Redesigning a nanobody against an IrrE N-terminal-like domain protein

The target is an IrrE N-terminal-like domain-containing protein from Enterobacterales.

Target sequence: MAKTKWPRPPKYSVPLFNCAEIVLLREKEEAIEYLDRLGLSFDLNGFNGFAYSHHREGKAPIMIIAVFVHEPQILAHEACHIAFDICNHVGVPTPNDGMNETFCYLVQQIVSAFLPHIRQE

Starting nanobody, numbered sequentially: QVQLQESGGGLVQAGGSLRLSCAASGTLYRLLLMGWYRQAPGKERELVAGITSGGSTKYADSVKGRFTISRDNAKNTVYLQMNSLKPEDTAVYYCAVLSATGRVSGKLDLYWGQGTQVTVSS

The structures and binding effects described here may be plausible, but all are computed rather than measured.

The first step applies G106->D + K107->R + L108->P to the starting template's CDR3. G106 hydrogen-bonds through its backbone to the target's A51 and E78, K107 leans on H81 and forms a salt bridge with D85, and L108 nestles against F47, F50 and Y52 while pairing backbones with A51. If the binder takes on these substitutions, its engagement with the target will likely be severely impaired. No reliable pose emerges. Proline lacks the amide hydrogen used in backbone pairing, and aspartate may repel E78, but their effects cannot be separated.

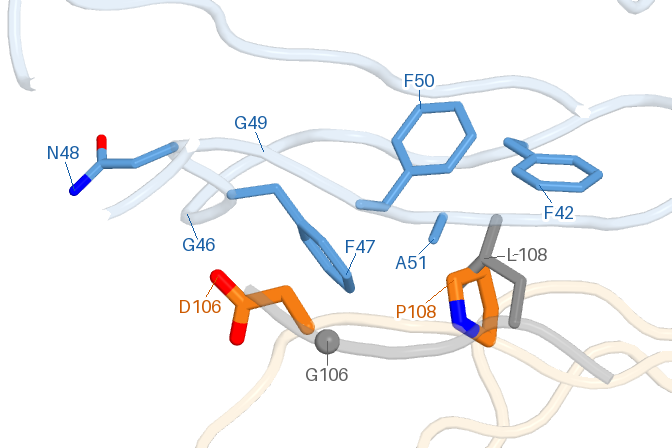
G106->D and L108->P beside the target's F42 and G46 to A51, with old side chains gray, new ones orange and target residues blue. Each close-up shows one of several predicted models, with close polar atoms joined by dashes; a bond that most other predictions lack is treated as absent in the text.

Next is L110->P, at a CDR3 leucine resting on the target's L40. It would seem that this leaves affinity far lower. The complex is too uncertain to interpret, though proline could distort the end of the loop.

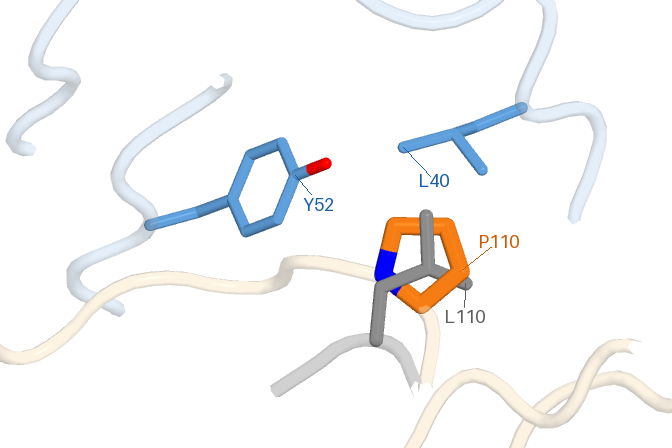
L110->P, overlaid on the template's pose, near the target's L40 and Y52.

L98->Y replaces a CDR3 leucine that touches the target's F42. Next to the template, this variant is predicted to bind much worse. It has no dependable placement; perhaps the long, polar-tipped ring does not fit where leucine does.

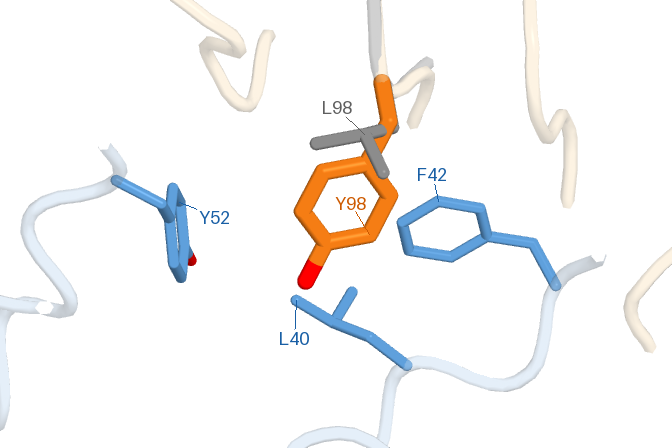
L98->Y, overlaid on the template's pose, with the target's L40, F42 and Y52.

In L33->K + G102->L + K107->N, the CDR1 residue L33 starts against the target's L40, G102 has no lasting contact, and K107 meets H81 and D85. With these changes, engagement will likely be greatly weakened. The binding geometry is unresolved. Putting a charge beside L40 and giving up the salt bridge are both possible causes.

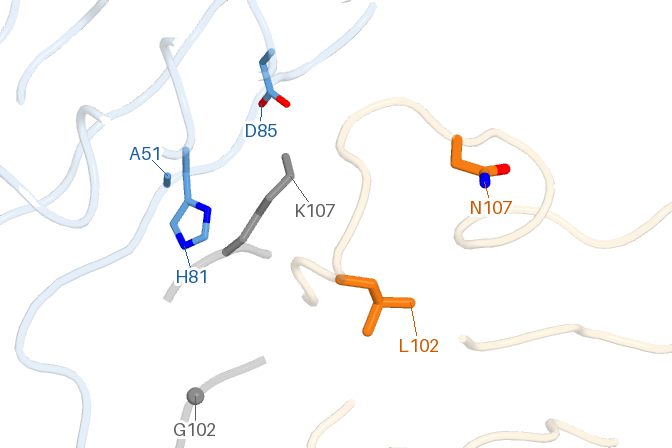
K107->N and G102->L, overlaid on the template's pose, with the target's A51, H81 and D85.

L108->W changes the leucine lying among the target's F47, F50 and Y52. This appears to leave predicted affinity far lower. No trustworthy pose results, and tryptophan's double ring may simply be too large.

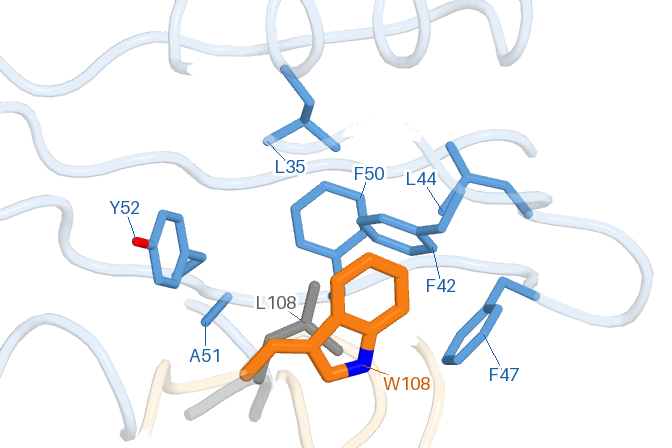
L108->W, overlaid on the template's pose, amid target residues including F42, F47, F50 and Y52.

L33->A + G102->T + L108->Y alters the binder's contact with L40, the free glycine and the leucine in that aromatic pocket. Against the template, the variant is expected to bind much worse. Its placement is unclear. Alanine may fall short of L40, or tyrosine's hydroxyl may be unwelcome in the pocket, but neither is tested alone.

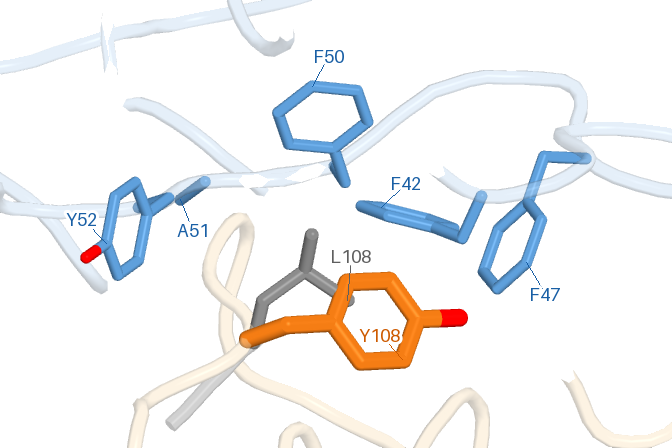
L108->Y, overlaid on the template's pose, with the target's F42, F47 and F50 to Y52.

L108->D swaps the same ring-surrounded leucine by itself. If the binder adopts it, engagement will likely suffer badly. There is no credible complex to inspect, but burying a carboxylate among nonpolar groups is usually costly.

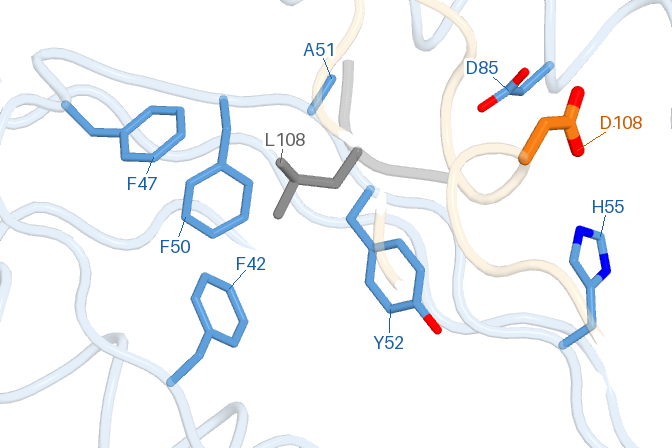
L108->D, overlaid on the template's pose, near target residues including F47, F50 and Y52.

T101->D + V104->G + S105->T falls in the middle of CDR3. T101 makes no steady contact, V104 pairs backbones with the target's N48, and S105 sits against G49. It would seem that the trio leaves affinity higher, and it becomes the template. D101 remains unengaged, G104 forms backbone hydrogen bonds with both N48 and G49, and T105 grazes G49, I74, H77 and E78. Glycine's flexibility may let the loop follow the target's strand more closely, though the gain belongs to the group.

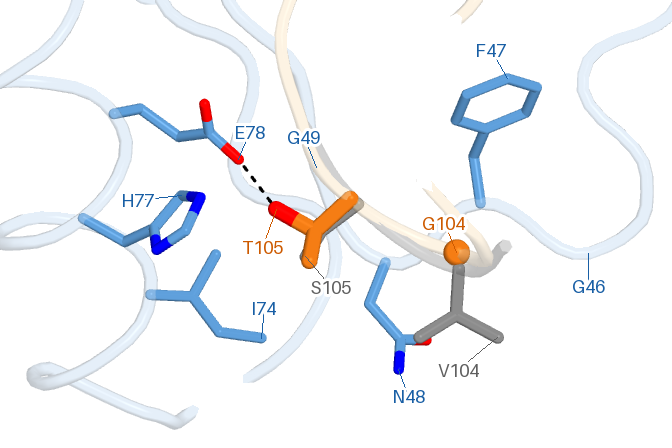
V104->G and S105->T with the target's G46 to G49, I74, H77 and E78.

On this template comes L33->Y + T105->Y + L110->T. L33 touches the target's L40, T105 makes the light contacts just described, and L110 now only brushes L40 and Y52. By comparison, the variant is predicted to bind worse and is set aside. With its pose uncertain, crowding by either tyrosine and lost hydrophobic contact at 110 remain guesses.

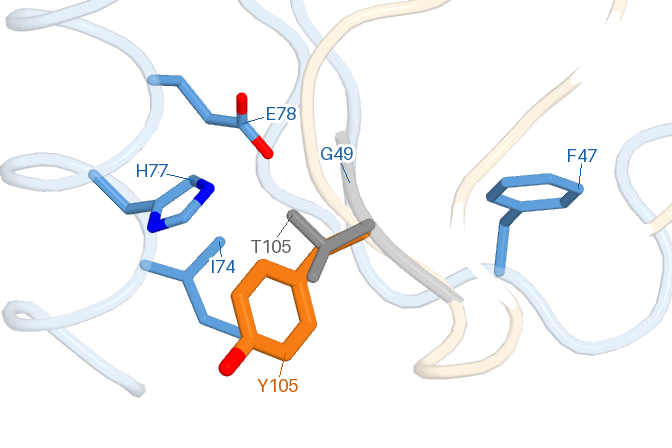
T105->Y with the target's F47, G49, I74, H77 and E78.

G106->A adds a methyl group to the glycine whose backbone bonds to the target's A51 and E78. With it, engagement will likely be enhanced, so it is carried forward. A106 keeps those bonds, gains a backbone bond to G49 and presses against F47. The binder's K107 also picks up A51, while its T52 loses F42. The methyl plausibly fills a small gap and steadies the paired backbone.

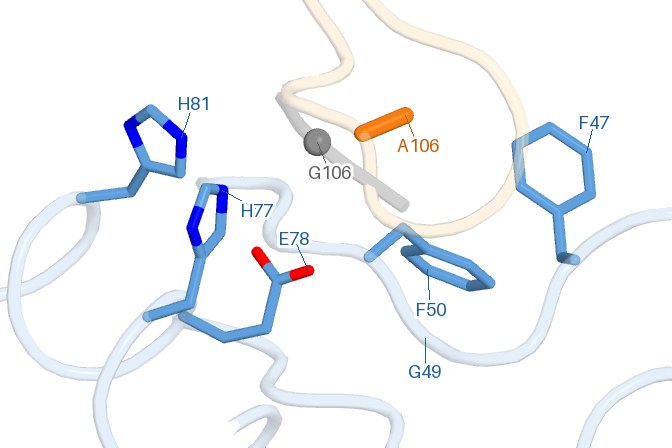
G106->A among the target's F47, G49, F50, H77, E78 and H81.

Then comes L98->F + T105->L + L108->S. In the current template, L98 touches the target's F42, T105 rests on I74, and L108 contacts F42, F47, F50 and Y52. Affinity seems to end up far lower in the prediction, and no convincing pose is found. Serine would leave the aromatic pocket underfilled, although either larger side chain could also interfere.

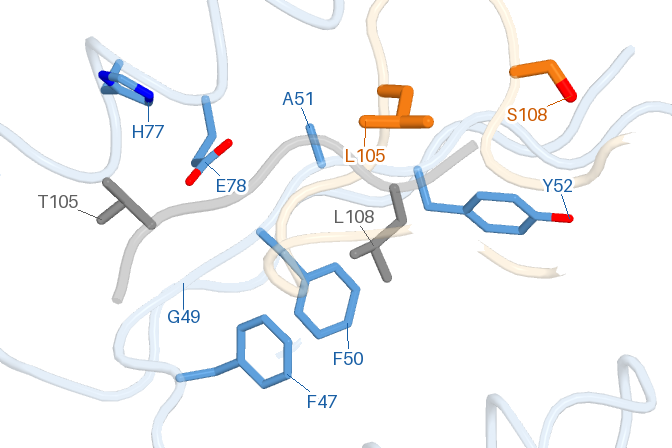
L108->S and T105->L, overlaid on the template's pose, with target residues including F47, F50, Y52 and E78.

G54->S changes a CDR2 glycine that has no persistent target contact. Next to the template, the variant is expected to bind about equally well. Serine also stays clear of the target, which probably explains the indifference. The template keeps glycine.

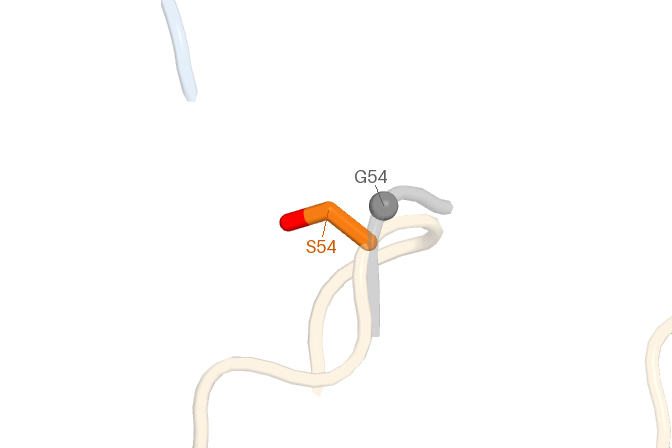
G54->S, with no target residue close enough to be drawn.

L108->F returns to the leucine surrounded by the target's F42, F47, F50 and Y52. If the binder takes it on, engagement will likely improve, and this is the new template. F108 retains those neighbors and the backbone bond to A51, and also reaches L44. The binder's T52 regains F42. A flat, nonpolar ring seems to fill the pocket more fully than leucine, without tryptophan's bulk.

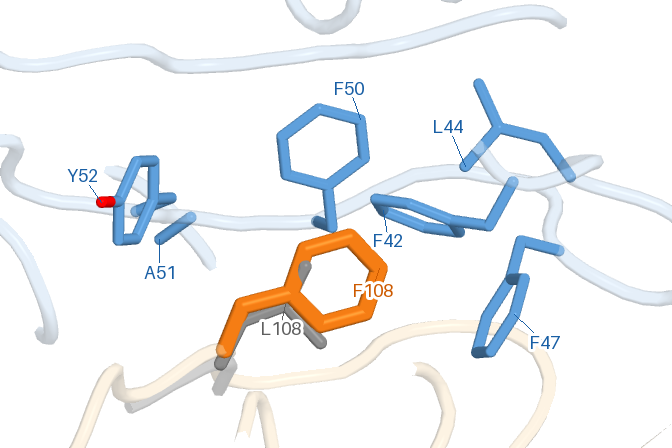
L108->F with the target's F42, L44, F47, F50, A51 and Y52.

F108->I replaces that ring, which spans the pocket out to the target's L44. It would seem that this leaves affinity far lower, so phenylalanine stays. I108 keeps F42, F50, Y52 and the A51 bond but misses L44 and F47. Elsewhere, the binder's L33 loses L40, T52 loses F42, and K58 loses its hydrogen bond to S41. Isoleucine branches close to the backbone and probably lacks the right reach and shape.

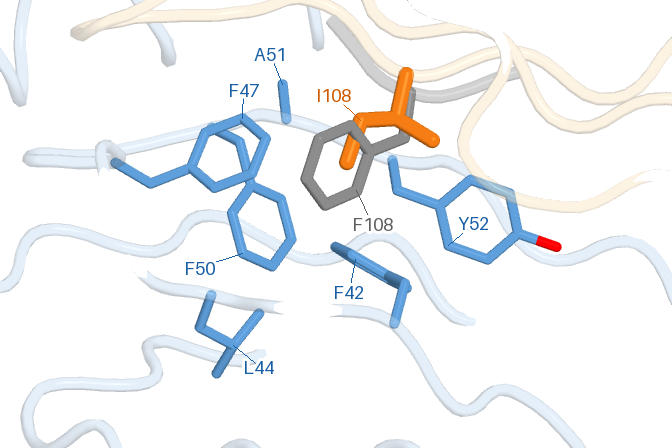
F108->I with the target's F42, L44, F47, F50, A51 and Y52.

L32->S changes a CDR1 leucine lying against the target's F42 and F47. Relative to the template, the variant is predicted to bind worse and is not kept. S32 merely skims D43. The binder's T105 gains contact with G49 and a hydrogen bond to E78, but L33 loses L40, T52 loses F42, and K58 loses its salt bridge to D36. A small polar side chain apparently cannot cover the phenylalanines as leucine does.

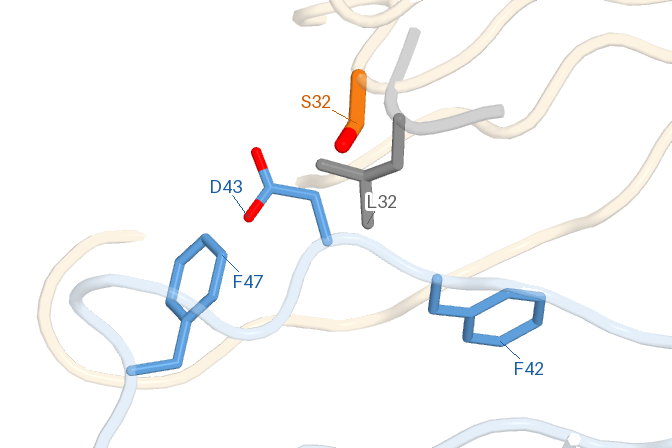
L32->S beside the target's F42, D43 and F47.

L98->I substitutes an isomer for the leucine touching the target's F42. With it, engagement will likely be strongly impaired. I98 still touches F42, and only the binder's K58 loses a contact, its hydrogen bond to S41. That hardly explains so large a drop, though the position may be sensitive to side-chain shape.

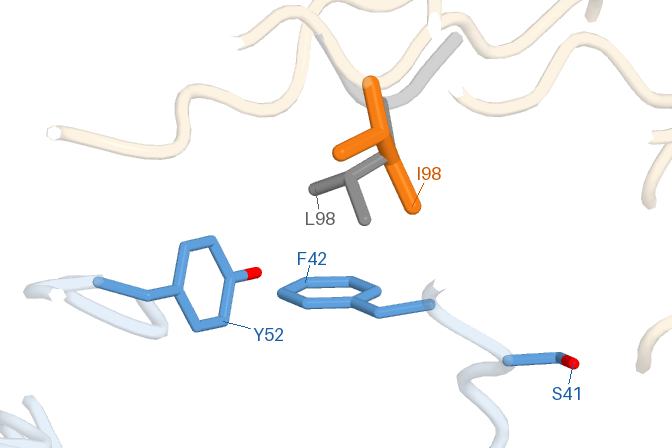
L98->I with the target's S41, F42 and Y52.

The best design overall carries T101->D + V104->G + S105->T + G106->A + L108->F. It is predicted to bind far better than the starting nanobody, with moderate confidence in the modelled interface.

Final sequence: QVQLQESGGGLVQAGGSLRLSCAASGTLYRLLLMGWYRQAPGKERELVAGITSGGSTKYADSVKGRFTISRDNAKNTVYLQMNSLKPEDTAVYYCAVLSADGRGTAKFDLYWGQGTQVTVSS

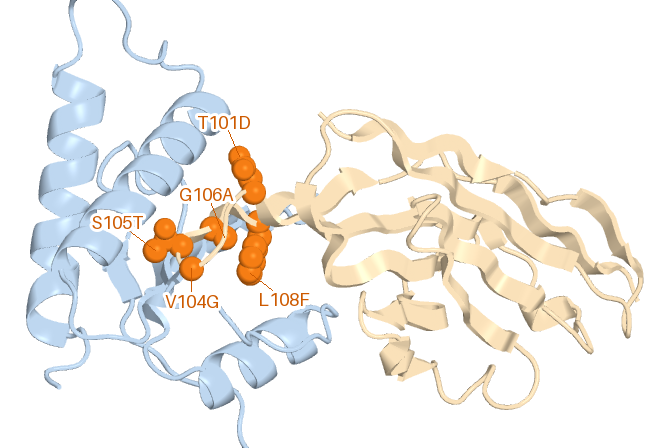
The final complex, with the target pale blue, the binder pale orange and side chains that differ from the start as orange spheres.

The predictions favor a CDR3 that runs along the target's strand, making backbone hydrogen bonds to N48, G49 and A51. Glycine at binder position 104 and threonine at 105, introduced together, suit this arrangement, as does alanine at 106 against F47. Position 108 does best with phenylalanine, reaching the target's F42, L44, F47, F50 and Y52.

Around this core, the predictions favor keeping the binder's leucines: L32 and L98 against F42, and L33 and L110 against L40. The final model also retains the binder's K58 and K107 paired with the target's D36 and D85, and has its Y37 bonded to G39 and its R30 against F47, though none of these is tested alone. The substitutions to avoid are tryptophan, aspartate or isoleucine at 108, tyrosine or isoleucine at 98, serine at 32 and proline at 110. At 98 and 108 especially, the target appears to want a particular shape as well as a hydrophobic side chain.